Biochemist: The target is a bacterial Toprim domain-containing protein, with this sequence: MILTEGFFDVAKLVEAGCRNVVALMGNAVSGEQIERLVRIQTLVRFPQILLFLDRDQAGLTGAQQVREQLSHHGLSVTVFDWNQLVPLNGQGAQPIPESIQDPADMSLEQLRALRRQGIL

The starting minibinder is: SEKEAVLRYLKAKKRLYEEMSEEEIIPEYLVTLLAASFFNWFPGKPDKIEEVYEKGFSKEEILKDIDDLIAKAEAA

Structure prediction before any mutation:
């Protein structure tokens, strides 16, 4: 499962072929959202949750806090690493361009490249 | 706009569902209902996660529900 900050991110990821994508509609998680995520996990049994929030300071800080909260409730969570080297645009491993500040900023081909690497 | 994002999402999910087996679709549709429940703008906030899980909706029923959600989003 992939958790994003906004719904445009979800729409873009699904268009790229990602499954099990949900927006928090923010960079924090409420008690009600946690309850629903735990409930859906018992029904669907996701092996992993990937936090794919925005690349700004609020998104990065929020991702760590959300990871701690979800992990406290028994969910298996990783945070997307914006500093990782990835093969984008048909090139070898390289930094994610700074012009990309959220998942929706990536092109469909860039998102498909991340899927082929197993990152998404 | 939120309307455009929801329509893009639902149409993309419909395309994914058309290629899925019935066993694959049900978990994916539960996630669709969850995603909609987090988004206040999403038309027809589905309160049927338990119903879908317990009754075991068919692929045909899920595709009809997606089409109904698309129609609601277009009318909004």
């Amino acid at each position: 499962m992939i958790l994003t900050e906004g719904f445009f991110d979800v729409a873009k990821l699904v268009e790229a072929g990602c499954r099990n994508v949900v927006a928090l509609m923010g960079n924090a998680v409420s008690g009600e959202q946690i309850e629903r995520l735990v409930r859906i996990q018992t029904l669907v049994r996701f092996p992993q949750i990937l936090l794919f929030l925005d690349r700004d300071q609020a998104g990065l800080t929020g991702a760590q806090q959300v990871r701690e909260q979800l992990s406290h409730h028994g969910l298996s969570v990783t945070v997307f690493d914006w500093n990782q080297l990835v093969p984008l645009n048909g090139q070898g491993a390289q930094p994610i361009p700074e012009s990309i500040q959220d998942p929706a900023d990536m092109s469909l081909e860039q998102l498909r490249a991340l899927r082929r690497q197993g990152i998404l | 706009s939120e309307k455009e994002a929801v329509l893009r999402y639902l149409k993309a999910k419909k395309r994914l569902y058309e290629e899925m087996s019935e066993e694959e679709i049900i978990p994916e549709y539960l996630v669709t209902l969850l995603a909609a429940s987090f988004f206040n703008w999403f038309p027809g906030k589905p309160d049927k996660i338990e119903e879908v899980y317990e009754k075991g909706f068919s692929k045909e029923e899920i595709l009809k529900d997606i089409d109904d959600l698309i129609a609601k989003a277009e009318a909004a």

Structural biologist: All structures and binding effects here are model predictions, so experiments might show something different.

Biochemist: The first variant is F38M. In the binder's second helix, F38 lies against target V22, L24, Q33, R36 and L37. What happens?

Structural biologist: The swap is predicted to diminish binding. Methionine keeps only V22 and Q33, probably covering this patch less fully than the ring. The starting design remains the parent, and changes only when a variant beats it.

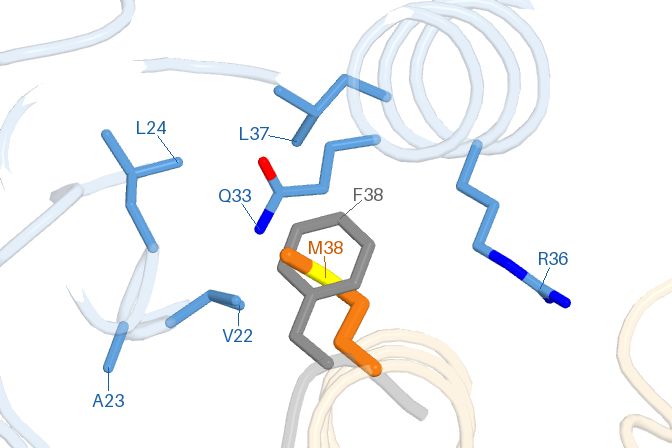
F38M near target V22, Q33 and L37, with the old side chain gray, the new orange and target residues blue. Dashes in these pictures mark polar contacts in a single prediction; the text counts only contacts that most of the models share.

Biochemist: What about Y53Q, in the third helix, where tyrosine touches target L43?

Structural biologist: Predicted affinity decreases. Glutamine still reaches L43, but a polar amide likely suits leucine less well. Binder F38 and F42 also lose contacts.

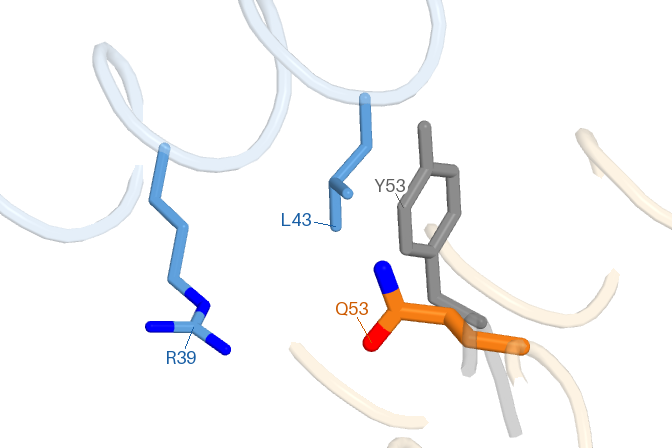
Y53Q beside target R39 and L43.

Biochemist: Binder V31, in the second helix, meets target M1 and N20. How does V31Q fare?

Structural biologist: It is predicted to be deleterious. Glutamine adds target V44 and a hydrogen bond to N20, but binder E24 and E28 lose their polar links to target R19 and N20. The longer side chain may shift the helix.

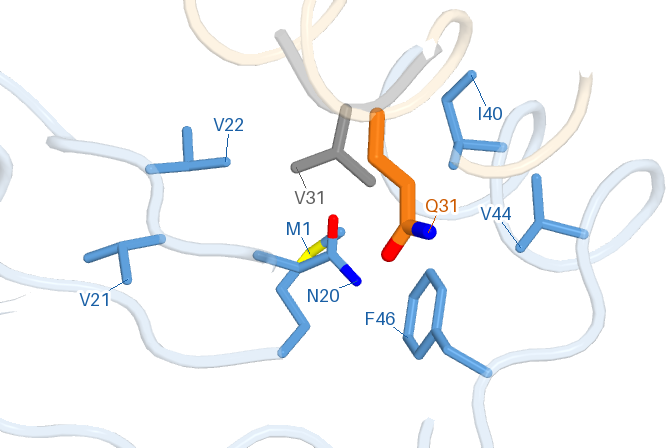
V31Q among target M1, N20 and V44.

Biochemist: And Y9P? This first-helix tyrosine rests on target F7, V10, A11 and V14.

Structural biologist: That is expected to reduce affinity sharply. The binder cannot be placed reliably, so its contacts are unknown. Proline removes the ring and probably disrupts the helix.

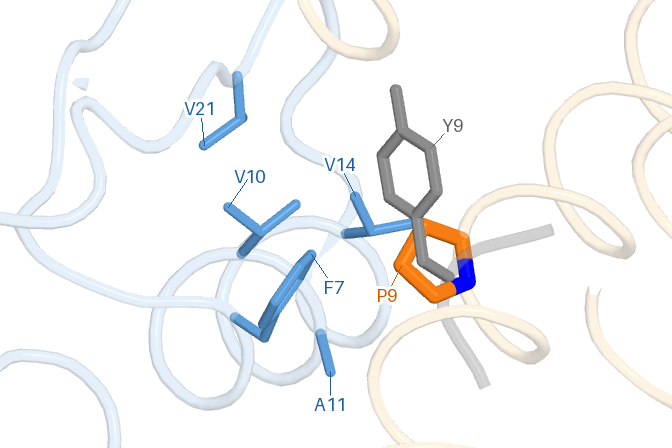
Y9P with target F7, V10, A11 and V14.

Biochemist: V6A and L16I come together in the first helix. V6 touches target F7, while L16 grazes target V14, G17 and C18.

Structural biologist: The pair is predicted to be damaging. A6 only brushes F7, I16 only brushes V14, and binder E24 and E28 again lose their polar links. The fit may loosen, though neither swap can be singled out.

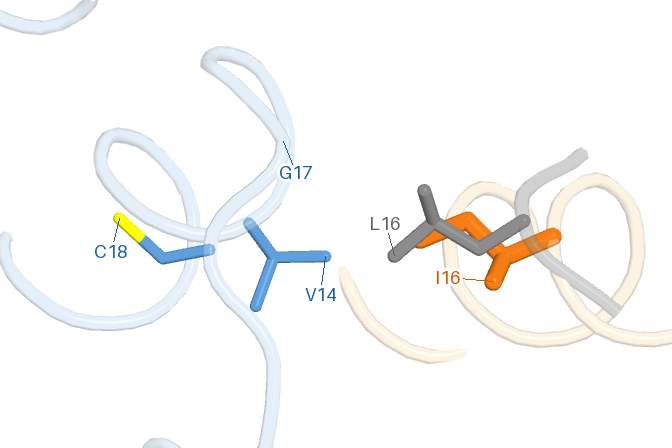
L16I near target V14, G17 and C18.

Biochemist: What does V31A do, shrinking the valine against target M1 and N20?

Structural biologist: Predicted affinity decreases steeply. Alanine keeps N20 but loses M1. Taken with the glutamine result, this suggests a site suited to a nonpolar group of about valine's size.

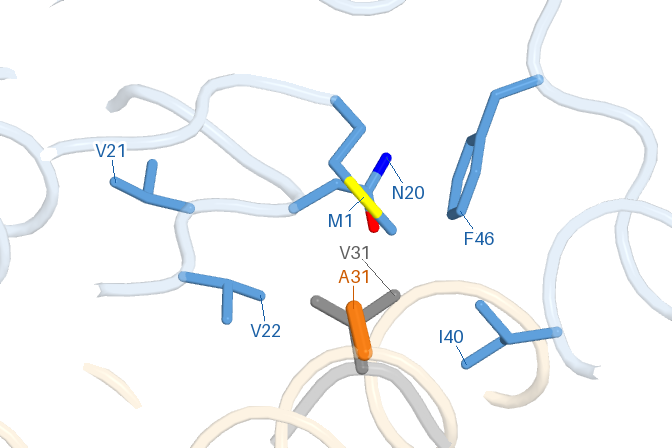
V31A beside target M1, N20 and V22.

Biochemist: Suppose Y9F joins F38M, changing the rings on the target's F7–V14 stretch and its patch around V22 and L37.

Structural biologist: Together they are expected to reduce affinity. F9 keeps target F7, V10 and V14 but loses A11, while M38 touches just target R36 and I40. F38M is the likelier cause, given its result alone.

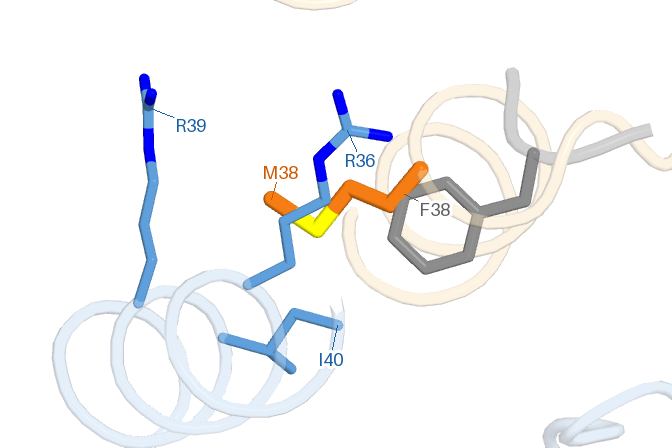
F38M near target R36, R39 and I40, with the old binder laid onto the new pose.

Biochemist: How about Y9S with F42K? Y9 covers that same target stretch, and F42, in a binder loop, touches target F7.

Structural biologist: This variant is predicted to be severely deleterious. No dependable binding arrangement emerges. Replacing both rings with polar groups plausibly leaves that hydrophobic surface poorly covered.

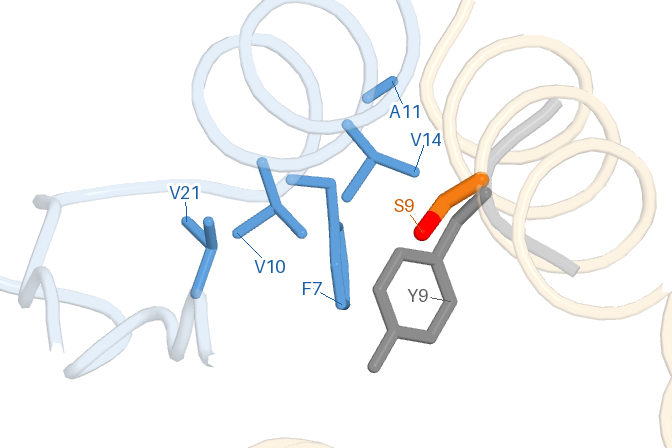
Y9S with target F7, V10 and V14.

Biochemist: Now L16A with L34M. L16 skims the target around G17, and second-helix L34 contacts target R36 and I40.

Structural biologist: The combination is predicted to be neutral. M34 adds target L37, A16 has no lasting contact, and binder Y9 and A12 lose some packing. Gains and losses may cancel, and the parent stays.

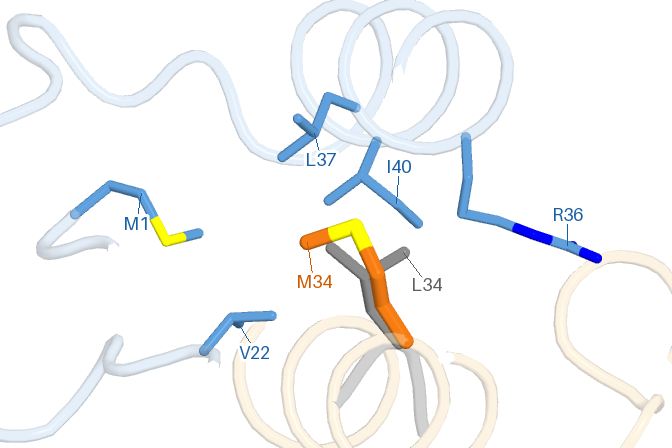
L34M among target R36, L37 and I40.

Biochemist: What of F39G with I49A? Binder loop residue F39 sits against target F7 and M25, and third-helix I49 grazes target I40 and L43.

Structural biologist: They are predicted to be tolerated, with little change, and are not kept. Neither new residue holds a contact. Binder L16 and V31 gain packing against target G17 and V44, respectively, which might compensate.

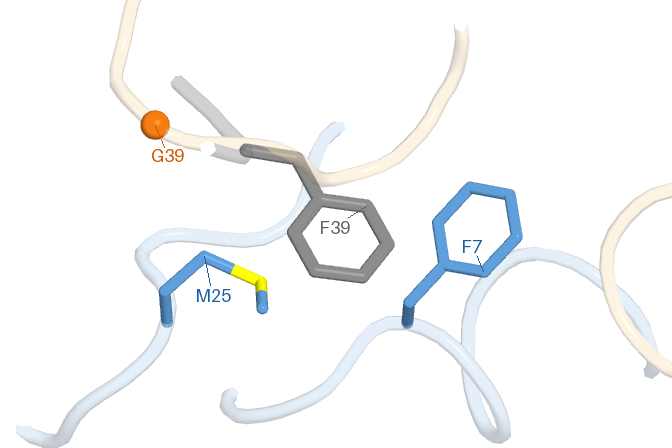
F39G beside target F7 and M25.

Biochemist: Consider R8Y with L34F. First-helix R8 forms a salt bridge with target E15, and L34 leans on target R36 and I40.

Structural biologist: These swaps are predicted to diminish binding. Y8 touches target A11 and hydrogen-bonds to E15, while F34 gains target L37 as binder F38 loses it. The missing charge pair or crowding between rings could be responsible.

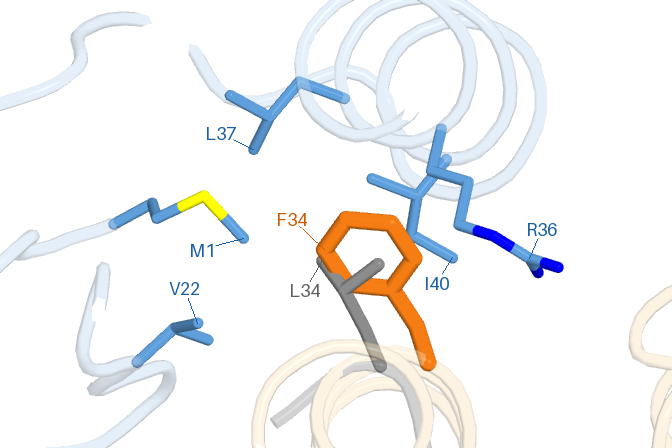
L34F near target R36, L37 and I40.

Biochemist: Binder V6 and F42 both touch target F7. What follows from V6A with F42N?

Structural biologist: Predicted affinity decreases. A6 hardly reaches F7, and N42 makes no stable contact. Thinner cover over F7 is a plausible reason, although binder A5 now meets it.

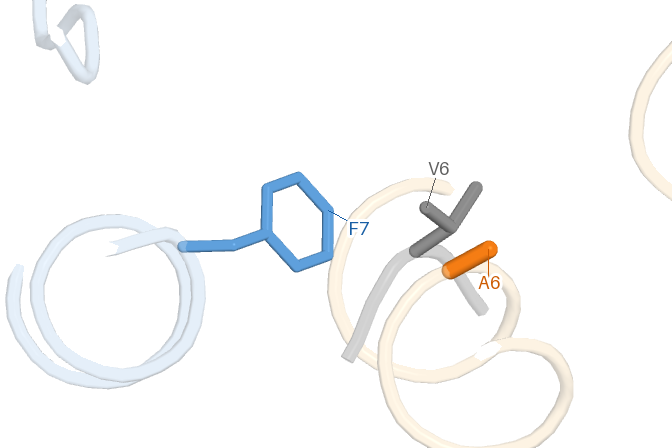
V6A beside target F7.

Biochemist: And V6A with Y9F? Both old residues contact target F7, with Y9 also on V10, A11 and V14.

Structural biologist: This pair is predicted to boost binding, and both swaps enter the parent. F9 retains all of tyrosine's partners, while A6 only brushes F7. Shedding the hydroxyl may suit this nonpolar surface, but neither swap appears alone, so the credit cannot be divided.

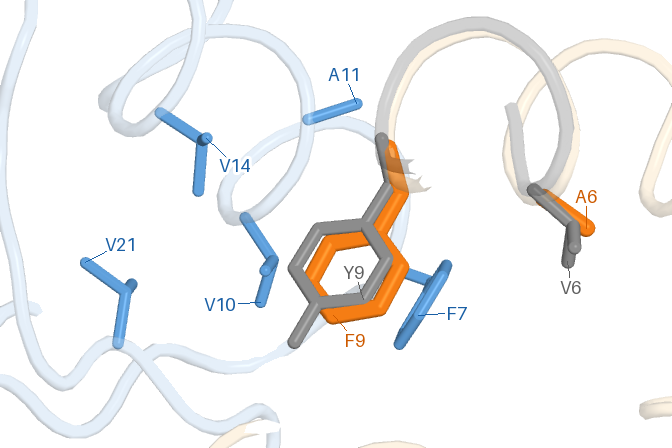
Y9F and V6A with target F7, V10, A11 and V14.

Biochemist: On that parent, what does F39L do where the ring meets target F7 and M25?

Structural biologist: It is expected to reduce affinity greatly. Leucine keeps both partners, though binder F38 loses target L37. The contacts do not explain so large a drop, especially as glycine was tolerated here alongside I49A in the earlier parent.

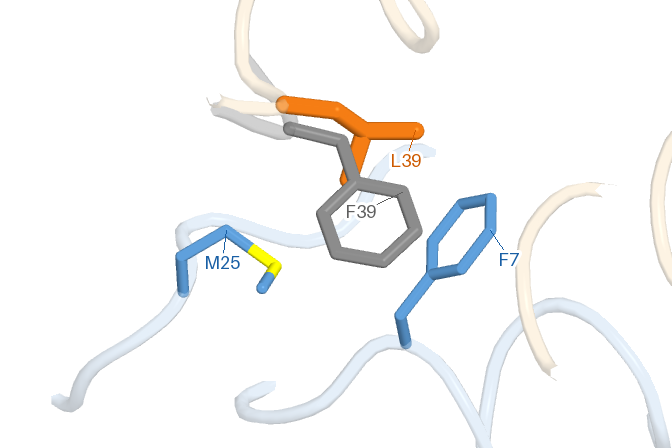
F39L near target F7 and M25.

Biochemist: Take F38K with D47P. F38 now contacts target V22, Q33, R36 and L37, and binder loop residue D47 lightly touches R36.

Structural biologist: The variant is predicted to be damaging. Lysine keeps R36 and forms a salt bridge with target E32 but leaves the other partners, and P47 has no persistent contact. The charge pair probably cannot replace the ring's packing, though proline may also contribute.

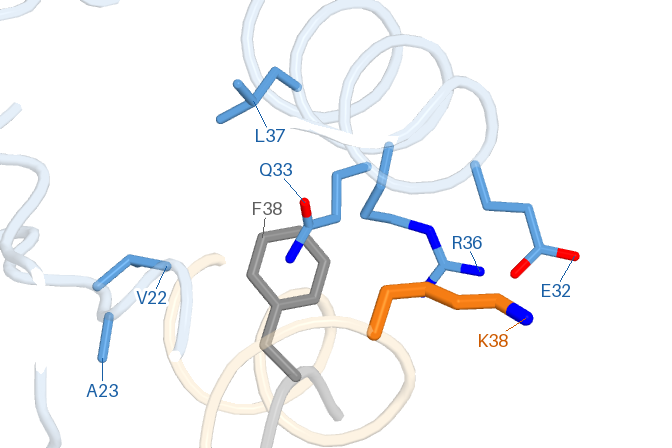
F38K among target V22, E32, R36 and L37.

Biochemist: What about E50D, where the third-helix glutamate forms a salt bridge with target R39?

Structural biologist: It is expected to enhance affinity, and joins the parent. Aspartate keeps the same bridge, so the contacts leave the gain unexplained. Perhaps a shorter side chain gives up less freedom on pairing.

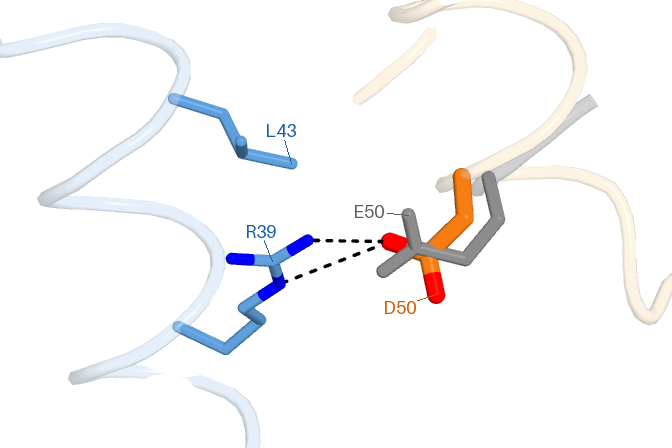
E50D beside target R39 and L43.

Biochemist: And L16F with P46Y? L16 grazes target G17, C18 and R19, while binder loop residue P46 has no regular partner.

Structural biologist: Predicted affinity decreases markedly. F16 settles against target V14 and G17, and Y46 against target R36 and R39. However, binder M20 and E24 lose target R19, and binder E28 trades its hydrogen bond to the target N20 backbone for a salt bridge with R19. The added bulk may displace the binder from this loop.

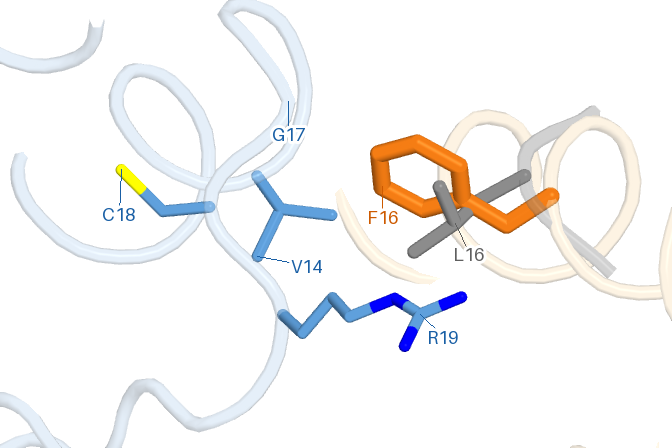
L16F near target V14, G17 and R19.

Biochemist: Which design is best overall?

Structural biologist: The one carrying V6A, Y9F and E50D, with a confidently modelled interface and predicted binding far better than the start: SEKEAALRFLKAKKRLYEEMSEEEIIPEYLVTLLAASFFNWFPGKPDKIDEVYEKGFSKEEILKDIDDLIAKAEAA

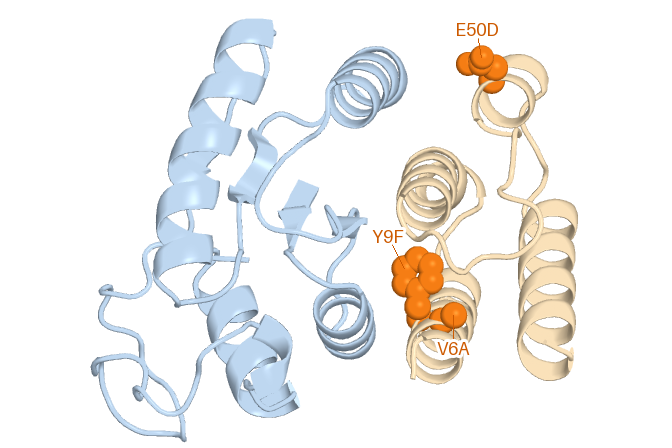
The final complex, with the target pale blue, the binder pale orange and side chains that differ from the start as orange spheres.

Biochemist: So what does this target want from a binder?

Structural biologist: The predictions favor aromatic rings at binder position 9, against target F7, V10, A11 and V14, and at 38, against target V22, Q33, R36 and L37. They favor a compact, nonpolar valine at 31 and keeping Y53 on target L43. Around target F7, the best design pairs a small A6 with F9 and retains F39 and F42, although the evidence at 39 is mixed.

Charge pairs complete the modelled interface: binder R8 with target E15, binder E24 with target R19, and binder D50, preferred over glutamate, with target R39.

The predictions argue against proline at 9, leucine at 39, alanine or glutamine at 31, and flexible or polar replacements for the main rings. Extra bulk also calls for caution, since variants adding aromatic rings gain local contacts yet lose others and have lower predicted affinity.